The starting design is a 73-residue minibinder that lays two helices against a transcriptional regulator from Streptomyces. All structures and binding outcomes described here come from computation, and none is measured.

Target sequence: MDGPLFATASRNGGLGQSAARTWRQLESHGAAGATVEELCASVGYQPSTILKHLKGLARFGMVEEREGRWRPTGKSQWEAASEHGLTEPA

Starting binder sequence: SKEIRNAIAEIEEIIKDSKKEIRKLLKKLKSGGLSKKEIKKTIKKIINTIKSMIKQILHVLEDLLEALQQQLQ

Predicted structure:
Amino acid sequence: MDGPLFATASRNGGLGQSAARTWRQLESHGAAGATVEELCASVGYQPSTILKHLKGLARFGMVEEREGRWRPTGKSQWEAASEHGLTEPA
Amino acid sequence: SKEIRNAIAEIEEIIKDSKKEIRKLLKKLKSGGLSKKEIKKTIKKIINTIKSMIKQILHVLEDLLEALQQQLQ
């Protein structure tokens, strides 16, 4: 199940639920990562949407981009959420 | 509920982004300066934008249903 980064809408500082599918597909590519085009093919979203999701993940430190290929950094979604205040009770 | 409000917010953003893209592509068609090849390509982009929007909305609703089902158990 997806954690608090994806459960929190982007207007509230999170990533939104649709980004979770992009993240899961990227994760499935392992350390090799994926291009925007590969993720478009597997997730079914348009390139601008995939890029928006990837830039959001990068803001939380969960992915990095090199020469058009995006890879997980190894940071967990819970670690990223904690660092950005998305796991704390009200 | 919080889950419903969050899903609605996500769907509203998906629609807003898609509407902006479709409006841009429709303006391009309206300009009258496109070749037949460019017209076909632009229409295809509109169709793909709609498909992407629908898929995103369906994924949000599927996740919402899953979350609500867990609350009822």

On binder helix 1, N6, E10 and E13 hydrogen-bond to target A7, S18 and S10, respectively, while E12 and D17 form salt bridges with target R11 and K52. On binder helix 2, T49, S52, K55, Q56 and H59 lie along target G44, Y45 and Q46, and E62 and D63 pair with target R21. Each variant is built on the current lead, initially this design, and compared with it.

The first variant combines K45N, H59D and A67Q, and its predicted effect is favorable for binding. On helix 2, D59 keeps the histidine's hydrogen bond to target Y45 and adds a salt bridge with target R21, a natural partner for a carboxylate. Binder Q67 gains a hydrogen bond to target Q17, while position 45 makes no lasting contact before or after. Either new interaction could contribute, and all three substitutions pass into the current lead.

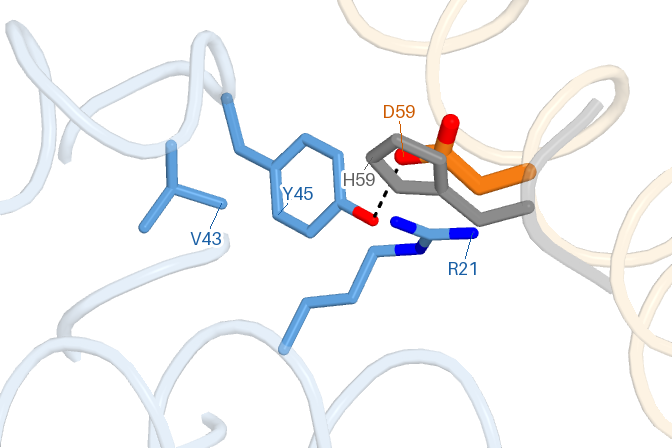
H59D beside target R21, V43 and Y45, with the old side chain in gray, the new one in orange and target residues in blue. Here and below, any dashes link polar atoms that lie close in one sampled model; the description keeps to bonds found in a majority of the models.

The N48S variant probably binds about as strongly as the current lead. Asparagine and serine at this helix 2 position only graze target Q46, so shortening the side chain appears to cost little. The substitution is not kept.

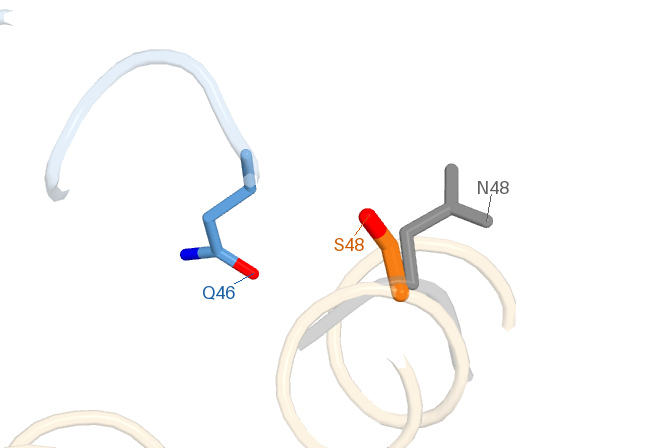
N48S beside target Q46.

Relative to the current lead, S52H is predicted to make a far poorer binder. On helix 2, S52 rests against target Y45 and Q46 and hydrogen-bonds to the backbone of the latter. Histidine still packs there and reaches target G44, but the hydrogen bond disappears, and binder T49 loses its hold on target Q46. The ring is probably too bulky for a place where a small hydroxyl approaches the target backbone.

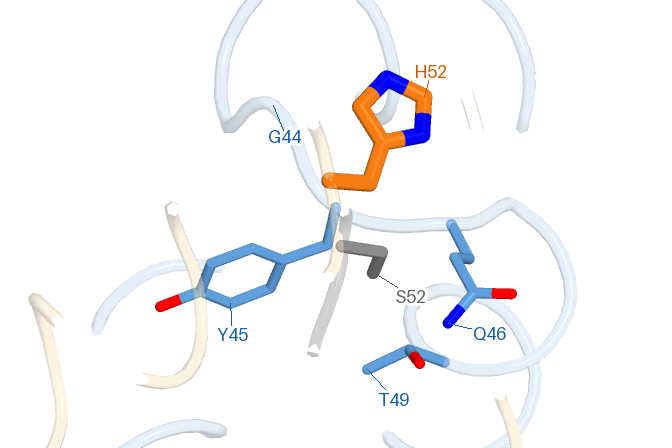
S52H with target G44, Y45, Q46 and T49.

When S52Q is introduced, the modelled complex is much weaker. No reliable binding arrangement emerges, so the glutamine's contacts cannot be described. Since glutamine can also donate hydrogen bonds, the result suggests that polarity cannot replace the short reach of serine. S52 stays.

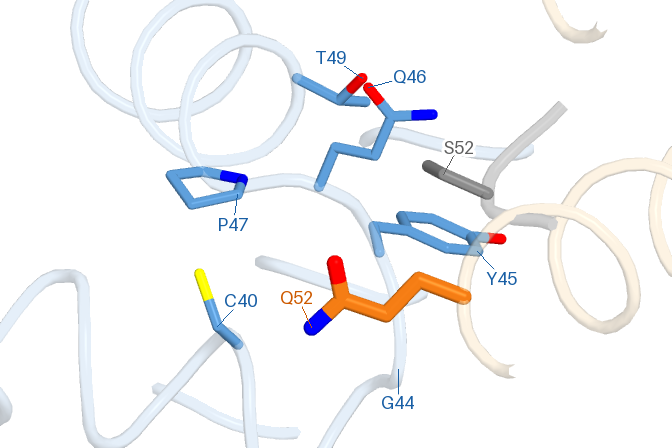
S52Q with target C40, G44, Y45, Q46, P47 and T49.

For A9L with E10D, both on helix 1, the computed effect is favorable. Leucine extends the alanine's packing on target R11 to target A9, plausibly burying more nonpolar surface. The shorter D10 stays against target G16 but trades hydrogen bonding with target S18 for packing on target Q17 and a bond to its backbone. Binder D63 also engages target Q17. The pair is carried into the current lead, with the individual contributions unresolved.

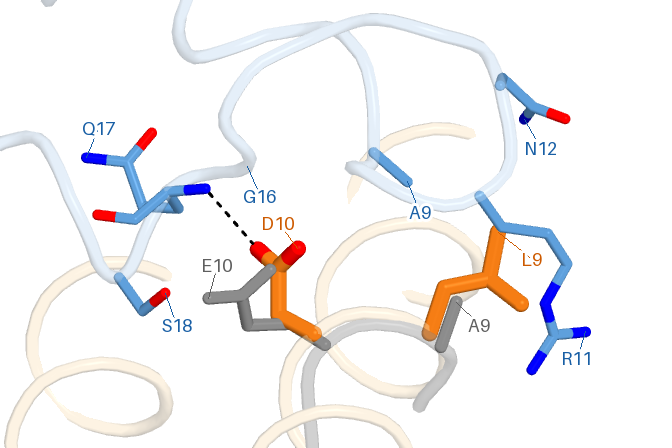
A9L and E10D with target A9, R11, N12, G16, Q17 and S18.

The variant carrying L9A, D10E and S52T probably binds far less strongly. Binder position 9 loses target A9, E10 regains target S18, and binder D63 releases target Q17. T52 keeps the packing on target Y45 and Q46 but lacks serine's backbone hydrogen bond. Undoing the previous pair should cost only what it gained, so the larger drop implicates S52T, whose added methyl group may keep the hydroxyl out of position. The lead is unchanged.

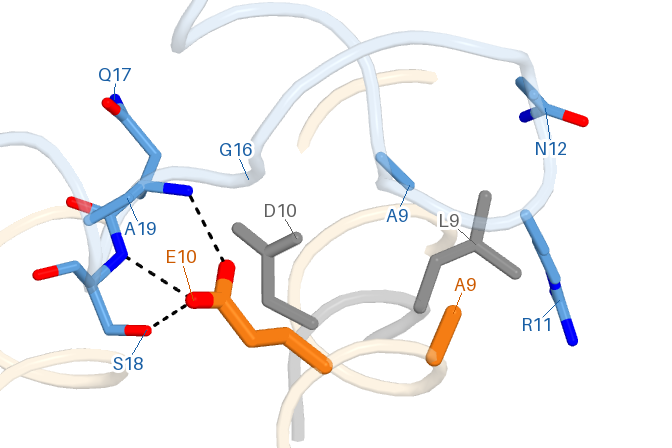
L9A and D10E with target A9, R11, N12, G16, Q17, S18 and A19.

Compared with the current lead, K55R, D59H and L65I together give a roughly equivalent binder in the prediction. R55 packs on target G44 and Y45 but lacks the lysine's hydrogen bond to the backbone of target V43. H59 retains packing and the hydrogen bond to target Y45 while giving up the salt bridge with target R21. Binder position 65 remains off the interface. The salt bridge thus seems dispensable in this combination, which cautions against crediting D59 alone for the earlier gain. None of these substitutions is retained.

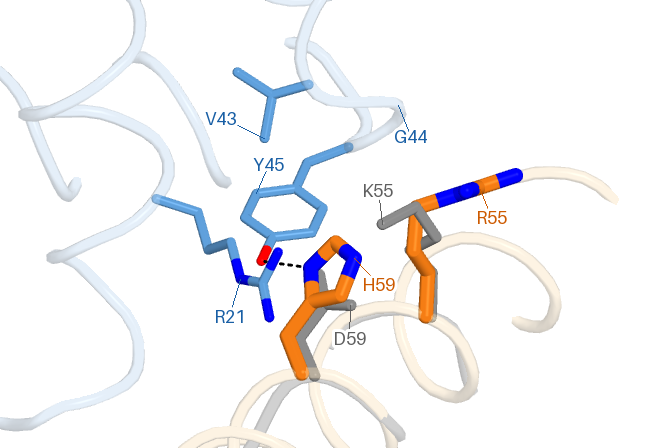
K55R and D59H with target R21, V43, G44 and Y45.

With E3P, K55R and D63E, the predicted strength of the complex is essentially no different. Binder position 3 has no stable target contact, and R55 again exchanges the bond to target V43 for packing on target G44. On helix 2, E63 loses the aspartate's hydrogen bond to target Q17 and salt bridge with target R21, and remains near the similarly charged target D2. Binder E62 also loses target R21, while binder Q56 gains packing on target S18. These polar contacts appear to matter little, or their loss is offset, and the lead stands.

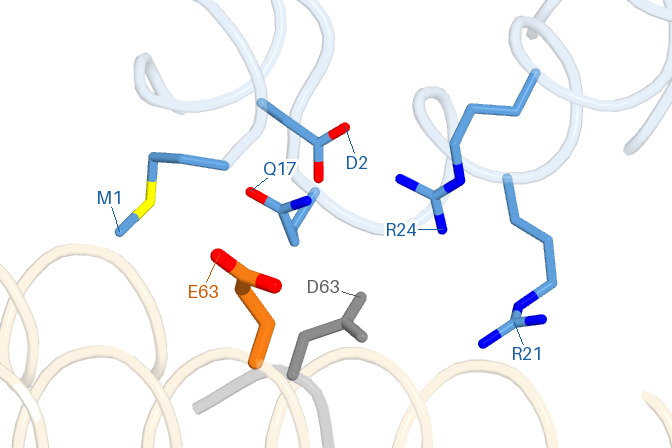
D63E with target M1, D2, Q17, R21 and R24.

The combination of K2L, E12D and D63N is predicted to be neutral for binding. Binder position 2 loses a marginal contact with target P89, and the shorter D12 no longer pairs with target R11. N63 keeps its packing and hydrogen bond on target Q17, shedding both the attraction to target R21 and the likely repulsion from target D2. Gains and losses may cancel, and the variant is set aside.

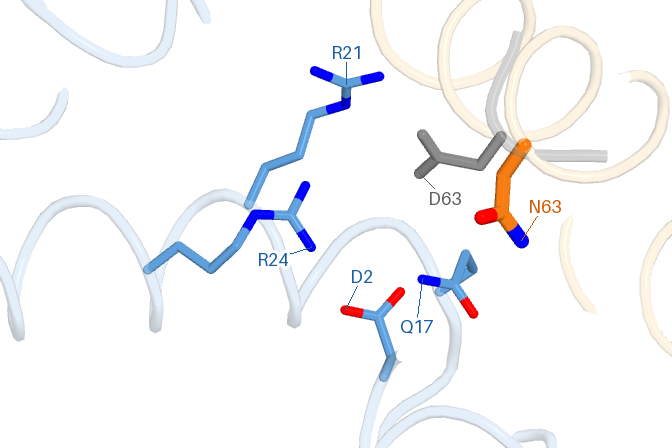
D63N with target D2, Q17, R21 and R24.

The K2E variant is expected to bind about as well as the current lead. The lysine on helix 1 only brushes target P89 and the glutamate finds no lasting partner, so charge seems unimportant here. K2 is retained.

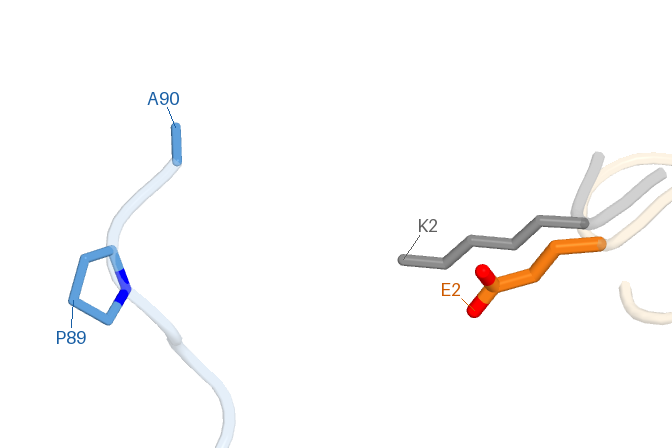
K2E near target P89 and A90.

Against the current lead, Q56P with E62P yields a far poorer predicted binder. In the lead, Q56 packs on target Y45 and T49 and hydrogen-bonds to the latter, while E62 pairs with target R21. The variant has no dependable docked structure. Proline lacks the backbone amide hydrogen needed within a helix, so the pair probably distorts helix 2 as well as removing these side chains. Both are discarded.

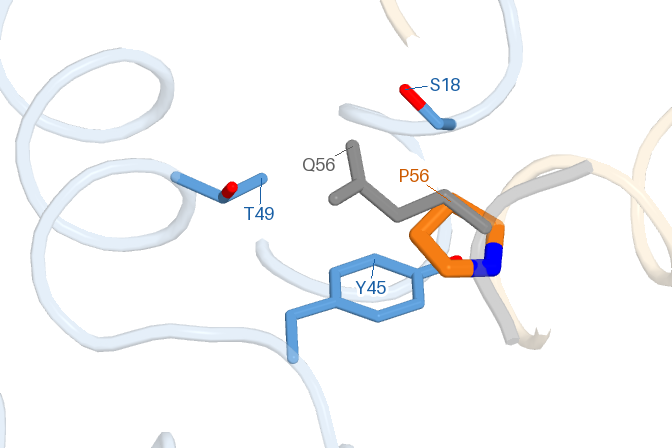
Q56P with target S18, Y45 and T49.

When L9Q, I14S and N48H are introduced, the computed complex is weaker. Binder Q9 still packs on target A9 and R11 and adds a hydrogen bond to target N12. S14 loses the isoleucine's slight contact with target S18, and H48 stays marginal to target Q46. Binder D10 also stops packing on target Q17, and binder K55 sits near the positive target R21. Making two hydrophobic helix 1 residues polar may loosen the interface or the binder's own fold, but no single cause is isolated. The lead is kept.

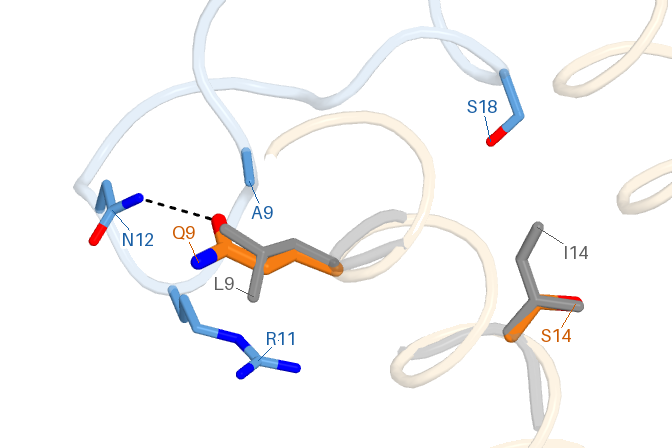
L9Q and I14S with target A9, R11, N12 and S18.

For D63A, the predicted effect on binding is favorable. Alanine keeps the packing on target Q17 and drops the aspartate's polar interactions, including its proximity to target D2. Binder Q56 gains packing on target S18, while binder D10 loses it on target Q17. Relief of repulsion may help, although the variant containing D63N removed that charge without a net gain. Alanine's small size and preference for helices may therefore also matter. This variant becomes the current lead.

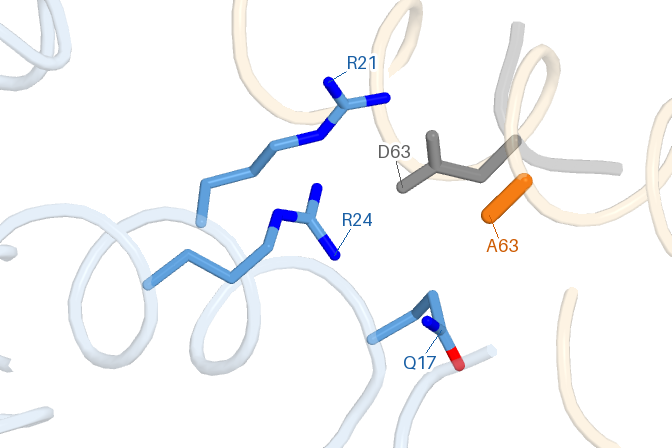
D63A with target Q17, R21 and R24.

The E62T variant probably binds about as strongly as this lead. Threonine replaces the salt bridge to target R21 with a glancing contact. Binder D59 also pairs with that arginine in the lead, which may make E62 redundant. The substitution is not adopted.

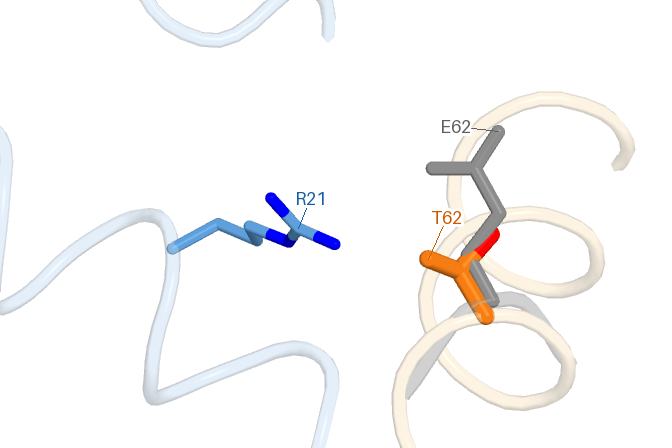
E62T beside target R21.

Relative to the current lead, E13K is predicted to produce a far poorer binder. In this lead, E13 on helix 1 forms a salt bridge with target K52, whereas the lysine merely packs on target S10. The reversal removes an attraction and puts positive charge toward a positive patch, a likely reason for the large loss. E13 stays.

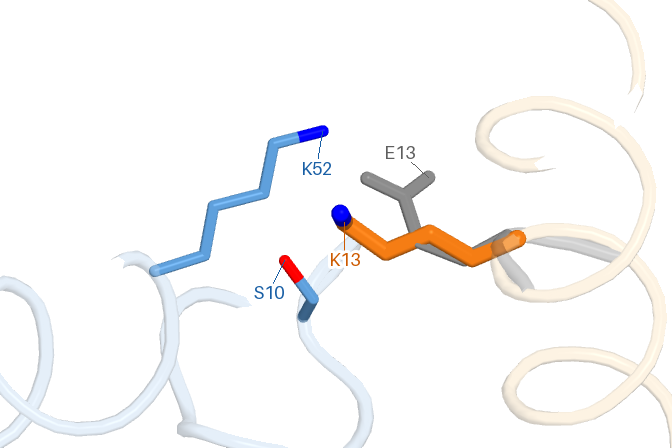
E13K with target S10 and K52.

With T49Q, Q56S and E62R, the modelled complex is weaker. Binder Q49 packs on target Q46 without the threonine's hydrogen bond. The short S56 keeps target Y45 but no longer reaches target S18 or T49. R62 has no stable contact in place of the salt bridge to target R21, and binder K55 loses its bond to target V43. Since E62T is tolerated, the loss of that salt bridge alone is an unlikely explanation, though the added positive charge could contribute. The variant is not carried forward.

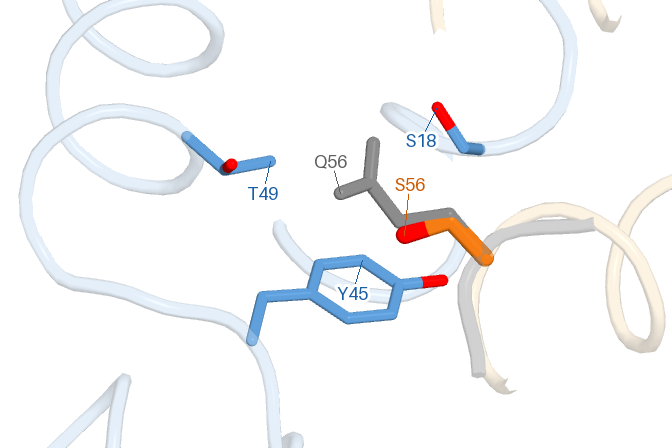
Q56S with target S18, Y45 and T49.

The best design overall carries A9L, E10D, K45N, H59D, D63A and A67Q. It is predicted to bind far better than the starting design, with a confidently modelled interface.

Final binder sequence: SKEIRNAILDIEEIIKDSKKEIRKLLKKLKSGGLSKKEIKKTIKNIINTIKSMIKQILDVLEALLEQLQQQLQ

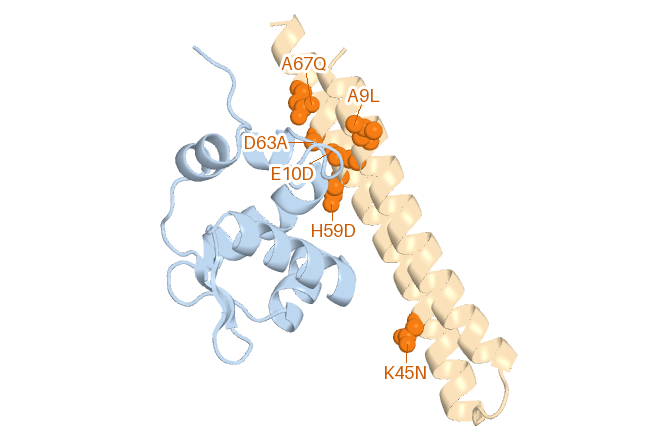
The final complex, with the target in pale blue, the binder in pale orange and side chains that differ from the start as orange spheres.

The predictions favor a binder that fits closely along target Y45 and Q46 and presents acidic groups to the target's basic residues. The clearest preferences are serine at binder position 52, bonded to the backbone of target Q46, and glutamate at binder position 13, which joins binder D17 in pairing with target K52. Alanine is favored over aspartate at binder position 63, against target Q17.

Support from combined substitutions is less direct. It favors binder L9 against target A9 and R11, binder D10 at the backbone of target Q17, and binder T49 and Q56 hydrogen-bonded to target Q46 and T49, respectively. Binder position 59 accommodates aspartate or histidine against target R21 and Y45, and positions 2, 48 and 62 tolerate some change. The predictions argue against larger side chains at binder position 52, positive charge at 13, prolines within helix 2, and making 9 and 14 polar together.